# Substitutions in a minibinder against a GNAT family N-acetyltransferase

The target was a GNAT family N-acetyltransferase from Lachnospiraceae, and the binder was a 76-residue miniprotein.

Target sequence: MLRRLHLKDAEFMLEWMHDSHINSMFNVNFESFLIEDARNFILNSFDEKNHHFAVVDENDEYLGTISLKNISLKDRNAEYAVVLRKKAHGTGVSNLATREILDYAFNTLKLERVYLNVLEENMRARAFYEKMGFTQEGVFKKHKYIRGSFQDLFWFGILKESYEDGN

Starting binder sequence: SEEARQALINQAKNQLGVVEDDEEILYAARYFVRKNGFDPSEANIQRVVEYFKKMHEALKAGDYDEYYRLGNELLQ

Modelled complex:
Amino acid sequence: MLRRLHLKDAEFMLEWMHDSHINSMFNVNFESFLIEDARNFILNSFDEKNHHFAVVDENDEYLGTISLKNISLKDRNAEYAVVLRKKAHGTGVSNLATREILDYAFNTLKLERVYLNVLEENMRARAFYEKMGFTQEGVFKKHKYIRGSFQDLFWFGILKESYEDGN
Amino acid sequence: SEEARQALINQAKNQLGVVEDDEEILYAARYFVRKNGFDPSEANIQRVVEYFKKMHEALKAGDYDEYYRLGNELLQ
């Protein structure tokens, strides 16, 4: 289900990069990306602190990007993020991809904790992460200004020991 | 420094992991040269391309000793 990003994924990635509902969640101005910007993102997709993977179907077609960001091998934690194309929504893809990247985080990178943030308005995502075994760790009040309003930012985490106990 | 050279070889490895054909290898080579402030002349880019092709083949074959040998030669 997961593989490294490839330059051929760039055209599909522009789809979500130009979706204002998705791109407003990020500090990078993805709305302005051209194909070269997406290709350069792919070329930088794997470094010391950031591991971005393609989520693919059985035909190797790009369905989304799932990532560990701000990787700290010293502190043994990283930030999770996922963006899926609309065609992958409601198909169980996010569940499988999340399990795979958590396995990678805990068993390959030997991390102790994976964390993420979710906008206040995104009740479906909050419920999904709780189902996946994440627990809420905090709330940053009015931390994002998006689409003309302030939103609280909810922080969730999952520990290696909790992940292993849930198996 | 040795640390700087190793970091560049690892950067190239990560870039070559996302390319498949010679056109994409050329793109990666041009990007590698630009990103790291190396000589942007076509002669130097072509030299980097020739190394990247061999390094890409070494990675595909799982020959990491050859990969690092080529990378060190490129950056000497």

The site joined two stretches of the target, Arg4 to Lys8 and Glu36 to Asp47, each part helix and part loop. Nonpolar Leu5, Leu7, Ile42 and Leu43 lay there among polar and charged residues. The binder faced them with its first two helices and the connecting loop.

All structures and outcomes were computed rather than measured, with each effect judged by comparing predicted interfaces. Every design was built on and ranked against the template, the best design up to that point.

## Design 1: threonine in place of Val18

With threonine in place of Val18 in binder helix 1, the design ranked worse. Valine had packed against target Leu5, Ile42 and Leu43. Threonine kept the backbone hydrogen bond to target Leu7 but packed only against Ile42. In this template, the lost packing may have outweighed a new salt bridge from binder Glu20 to target Lys8.

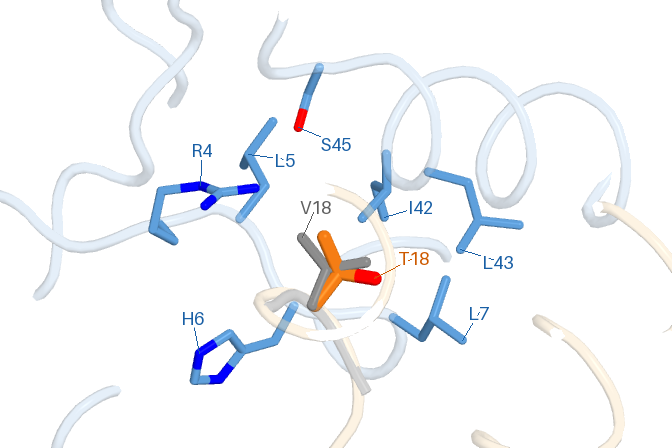
Threonine (orange) in place of binder Val18 (gray), with target residues including Leu5, Ile42 and Leu43 in blue. Dashes in these pictures mark polar contacts in a single prediction; the text goes by what most predictions agree on, which may be fewer bonds.

## Design 2: valine in place of Tyr31

Valine in place of Tyr31, in binder helix 2, was predicted to destabilize the complex greatly. Tyrosine had rested against target Asn40, Leu43 and Asn44 and hydrogen-bonded to Asn44. The variant could not be placed reliably, perhaps because valine was too short to span that surface.

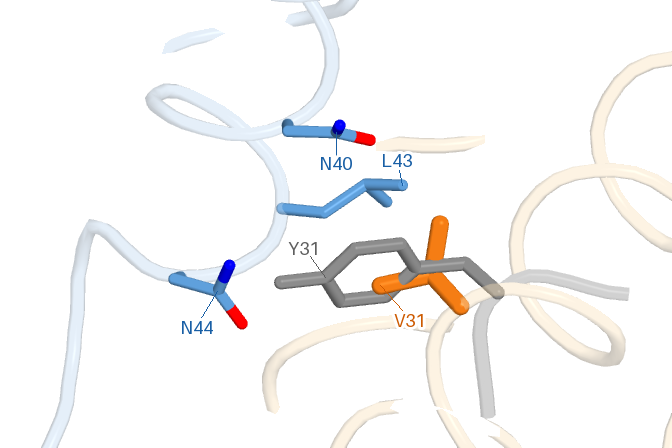
Valine in place of binder Tyr31, with target Asn40, Leu43 and Asn44.

## Design 3: phenylalanine in place of Gln15, valine in place of Tyr31

Phenylalanine in place of Gln15, together with valine in place of Tyr31, ranked far worse. The glutamine, in helix 1, had packed against target Leu43. No dependable binding mode emerged, so the added ring did not make up for the loss of tyrosine.

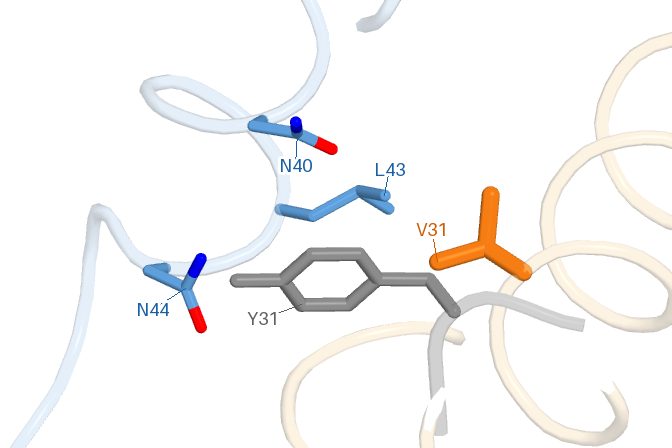
Valine in place of binder Tyr31, shown with target Asn40, Leu43 and Asn44.

## Design 4: tryptophan in place of Tyr31, leucine in place of Arg34

Tryptophan in place of Tyr31 and leucine in place of Arg34 were predicted to destabilize the complex severely. The arginine, in helix 2, had only grazed target Asn40, making the tyrosine's replacement the likelier cause. The binder's placement was uncertain, however, and neither substitution was tested alone.

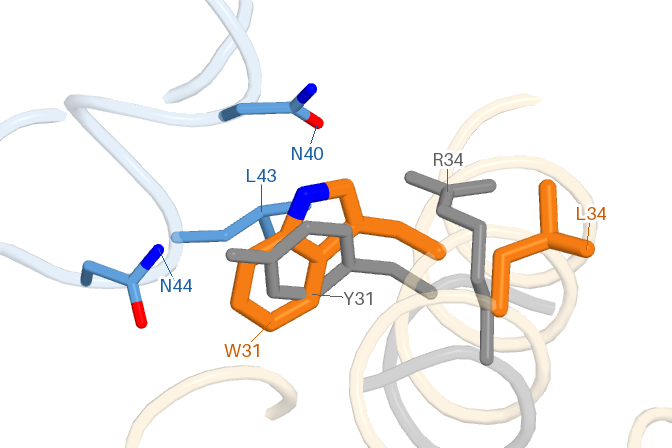
Tryptophan and leucine in place of binder Tyr31 and Arg34, with target Asn40, Leu43 and Asn44.

## Design 5: arginine in place of Glu24

The design with arginine in place of Glu24, in binder helix 2, ranked far worse. Glutamate had packed against target Leu7. A positive charge may have been unwelcome near target Lys8 and Arg39, but the modelled complex was too uncertain to confirm this.

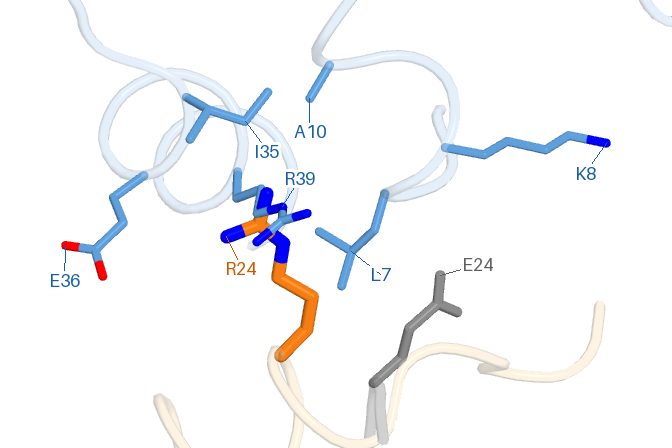
Arginine in place of binder Glu24, overlaid on the template's pose, with target Leu7, Lys8 and Arg39.

## Design 6: leucine in place of Val18, histidine in place of Tyr31

For leucine in place of Val18 with histidine in place of Tyr31, the prediction was a large destabilization. Both original residues had packed against target Leu43. Leucine might have crowded the site, or histidine covered too little of it; without a trustworthy structure, the cause stayed unresolved.

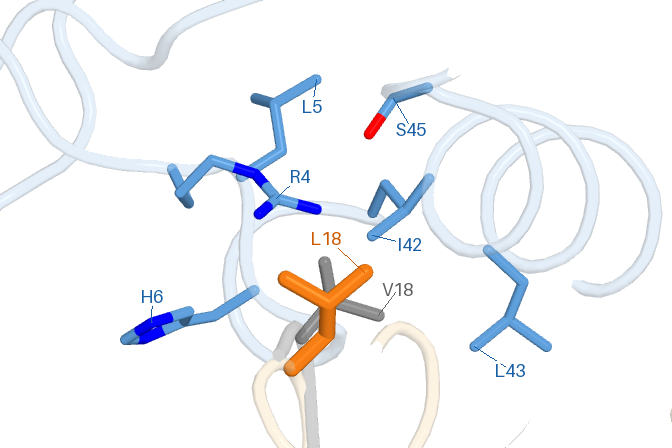
Leucine in place of binder Val18, with target Leu5, Ile42 and Leu43.

## Design 7: serine in place of Asn14, arginine in place of Gln15, valine in place of Ala28

Serine, arginine and valine in place of Asn14, Gln15 and Ala28, respectively, ranked far worse. The asparagine, in helix 1, had hydrogen-bonded to the backbone of target Phe46 and packed against that residue, which shorter serine might not manage. Glutamine and, marginally, alanine had touched target Leu43. No convincing arrangement was found, and no single substitution could be blamed.

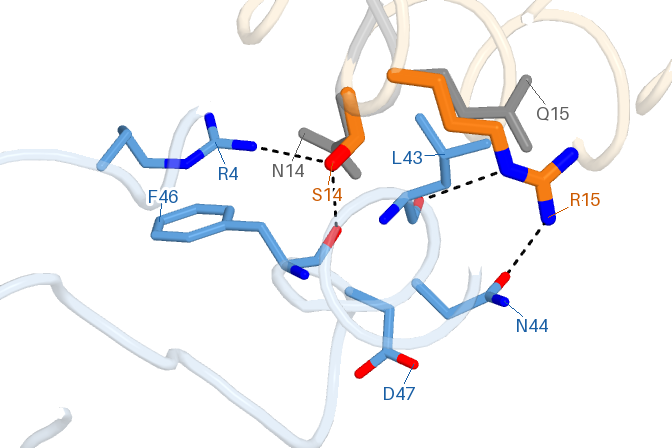
Serine and arginine in place of binder Asn14 and Gln15, with target Arg4, Leu43 and Phe46.

## Design 8: phenylalanine in place of Gln15 and Tyr27, aspartate in place of Glu24

Phenylalanine in place of both Gln15 and Tyr27, with aspartate in place of Glu24, ranked better. Binder Phe15 and Asp24 still packed against target Leu43 and Leu7, respectively. In helix 2, Phe27 gave up tyrosine's hydrogen bond to target Asn40 but lay against Glu36 as well as Arg39 and Leu43.

More nonpolar surface around target Leu43 may have helped, although neighboring contacts also shifted and no substitution was isolated. All three entered the template.

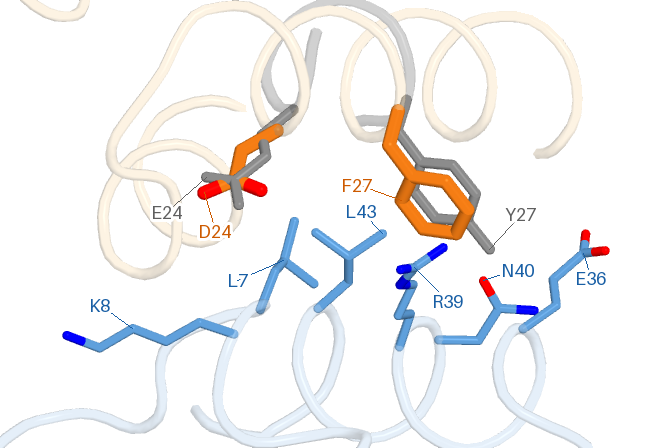
Phenylalanine and aspartate in place of binder Tyr27 and Glu24, with target Leu7, Glu36, Arg39 and Leu43.

## Design 9: phenylalanine in place of Tyr31

Phenylalanine in place of Tyr31 was predicted to destabilize the complex. The ring packed against target Asn40, Leu43 and Asn44, but the hydrogen bond to Asn44 was gone. Since only a hydroxyl had been removed, that bond probably mattered.

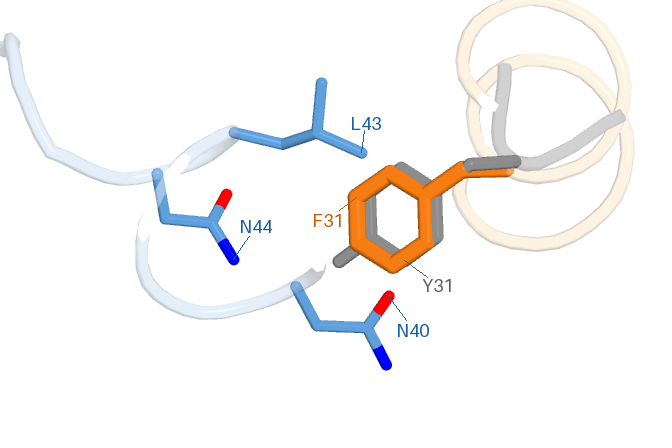
Phenylalanine in place of binder Tyr31, with target Asn40, Leu43 and Asn44.

## Design 10: tyrosine in place of Gly17

Tyrosine in place of Gly17, in binder helix 1, left the ranking essentially unchanged. Glycine had brushed target Arg4, Leu5 and His6, and the large ring made only glancing contact with Arg4 and His6. It was not retained.

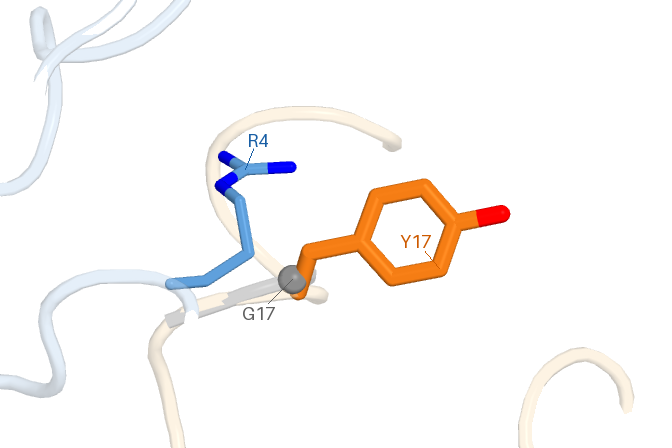
Tyrosine in place of binder Gly17, with target Arg4.

## Design 11: tyrosine in place of Glu20

With tyrosine in place of Glu20 in the binder's loop, the design ranked worse. Glutamate had hydrogen-bonded to target His6 and formed a salt bridge with Lys8, despite the nearby negative charge of target Asp60. Tyrosine only packed against Lys8, and binder Val18 lost its packing with target Leu7. The missing polar bonds were a plausible cause.

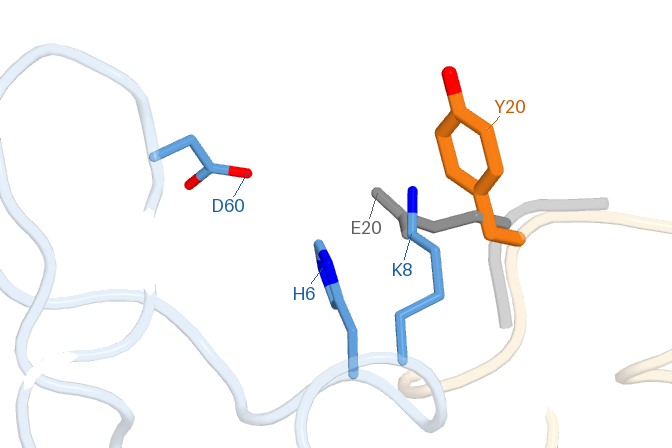
Tyrosine in place of binder Glu20, with target His6, Lys8 and Asp60.

## Design 12: glutamate in place of Phe27, lysine in place of Ala28

Glutamate in place of Phe27 and lysine in place of Ala28 were predicted to destabilize the complex strongly. The pair removed the ring covering target Glu36, Arg39 and Leu43. Two charges probably suited that leucine poorly, though the variant had no reliable docked position.

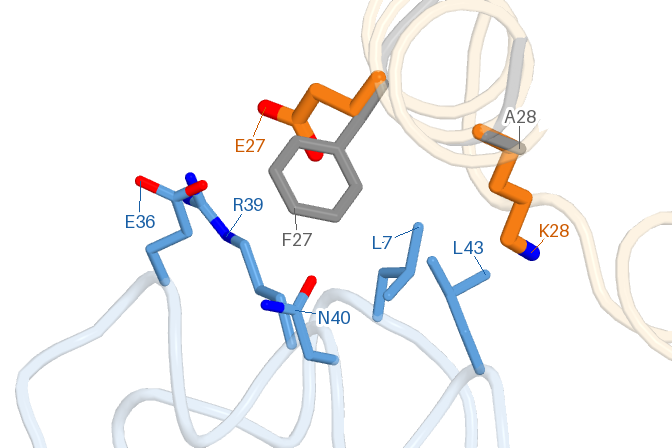
Glutamate and lysine in place of binder Phe27 and Ala28, overlaid on the template's pose, with target Glu36, Arg39 and Leu43.

## Design 13: aspartate in place of Gly17

Aspartate in place of Gly17 was predicted to stabilize the complex. Where glycine had made little contact, the carboxylate formed a salt bridge with target Arg4, suggesting that this position rewarded complementary charge more than bulk. This design became the template.

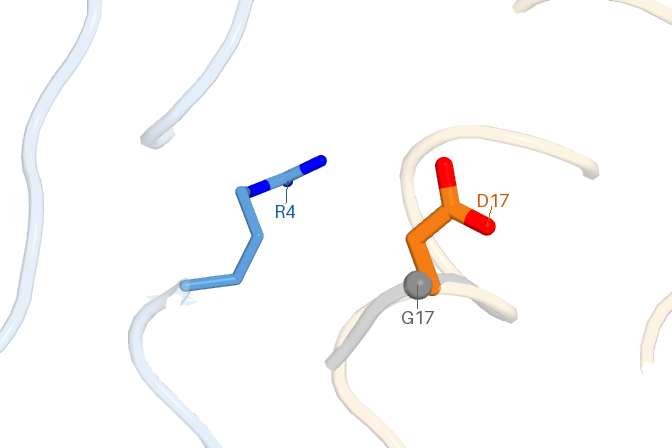
Aspartate in place of binder Gly17, with target Arg4.

## Design 14: threonine in place of Val18

Threonine in place of Val18, on the current template, ranked better and was kept. It retained packing with target Leu5 and Ile42 and the backbone bond to Leu7, while losing packing with Leu7 and Leu43. Target Arg4 gained packing from binder Asp17 and a hydrogen bond from the backbone of binder Asn14.

The same substitution had ranked worse in design 1. Keeping target Leu5 and engaging Arg4 more closely may explain the reversal, a reminder that a substitution's effect can depend on its neighbors.

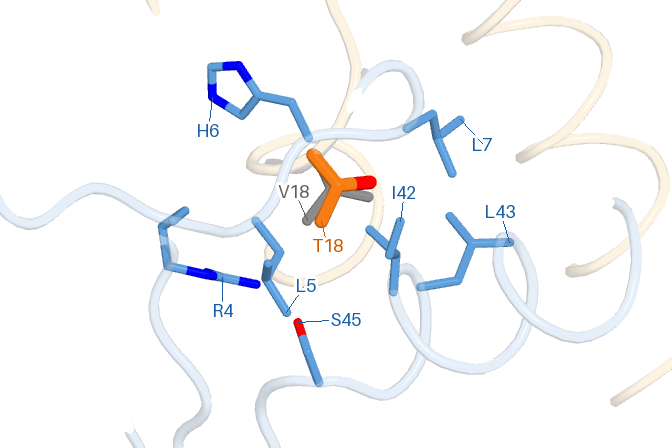
Threonine in place of binder Val18, with target Arg4, Leu5, Leu7 and Ile42.

## Design 15: valine in place of Ala28

Valine in place of Ala28, in binder helix 2, ranked worse. Alanine had skimmed target Leu43, and valine only skimmed Leu7 and Leu43. Elsewhere, binder Asn14 gained a hydrogen bond to target Arg4, but binder Asp17 stopped packing against that arginine and binder Glu20 lost contact with target His6. The branched side chain may have nudged the binder out of position.

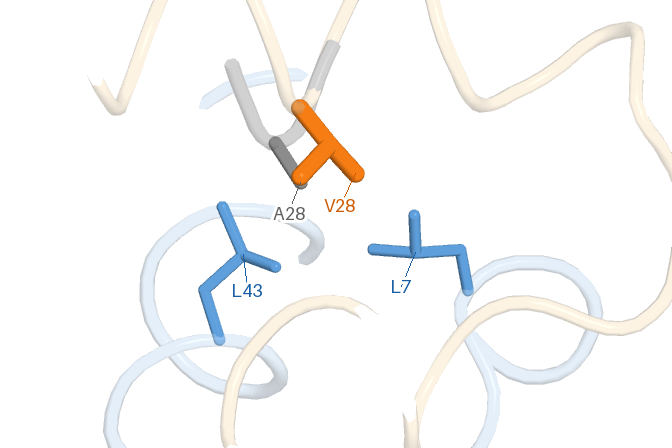
Valine in place of binder Ala28, with target Leu7 and Leu43.

## Design 16: methionine in place of Phe15, aspartate in place of Glu20

Methionine in place of Phe15 and aspartate in place of Glu20 were together predicted to stabilize the complex, and both were kept. Methionine preserved the packing against target Leu43. Aspartate kept the hydrogen bond and packing with target His6, lost the contacts with Lys8, and no longer lay near Asp60. Reduced repulsion may have helped, but the two substitutions were not separated.

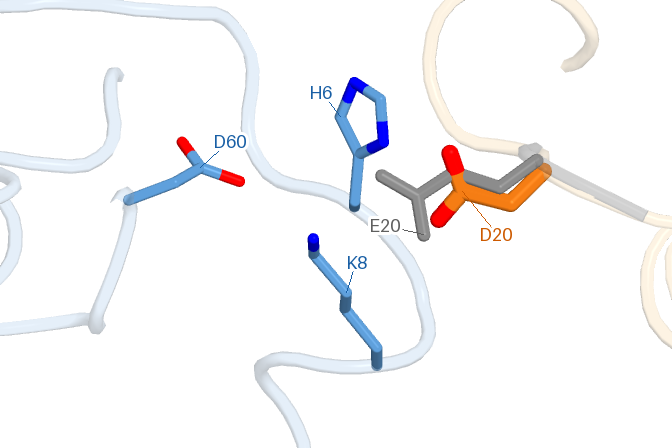
Aspartate in place of binder Glu20, with target His6, Lys8 and Asp60.

## The resulting binder

Design 16 was the best overall and ranked far better than the start, with a confidently predicted interface. It carried Met15, Asp17, Thr18, Asp20, Asp24 and Phe27.

Final binder sequence: SEEARQALINQAKNMLDTVDDDEDILFAARYFVRKNGFDPSEANIQRVVEYFKKMHEALKAGDYDEYYRLGNELLQ

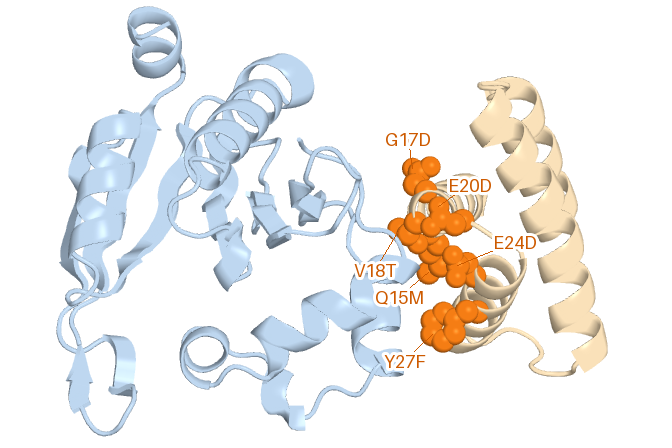
The final complex, with the target pale blue, the binder pale orange and the substituted side chains as orange spheres.

## What the target wanted from a binder

The predictions favored covering target Leu43 with nonpolar side chains at binder positions 15 and 27 and tyrosine at 31, whose hydroxyl reached target Asn44. Binder position 18 suited a small branched residue, valine or threonine depending on context, with its backbone bonded to target Leu7.

Around this core, they favored binder aspartates at 17 for target Arg4 and at 20 for target His6, with an acidic residue retained at 24. The best model also paired binder Asn14 with target Arg4 and Phe46, binder Arg34 with target Glu36, and binder Lys35 with target Asn44, though none of these was tested alone.

In the binder, the predictions disfavored replacing Tyr31, arginine at 24, tyrosine at 20, enlarging Ala28, and charging positions 27 and 28 together.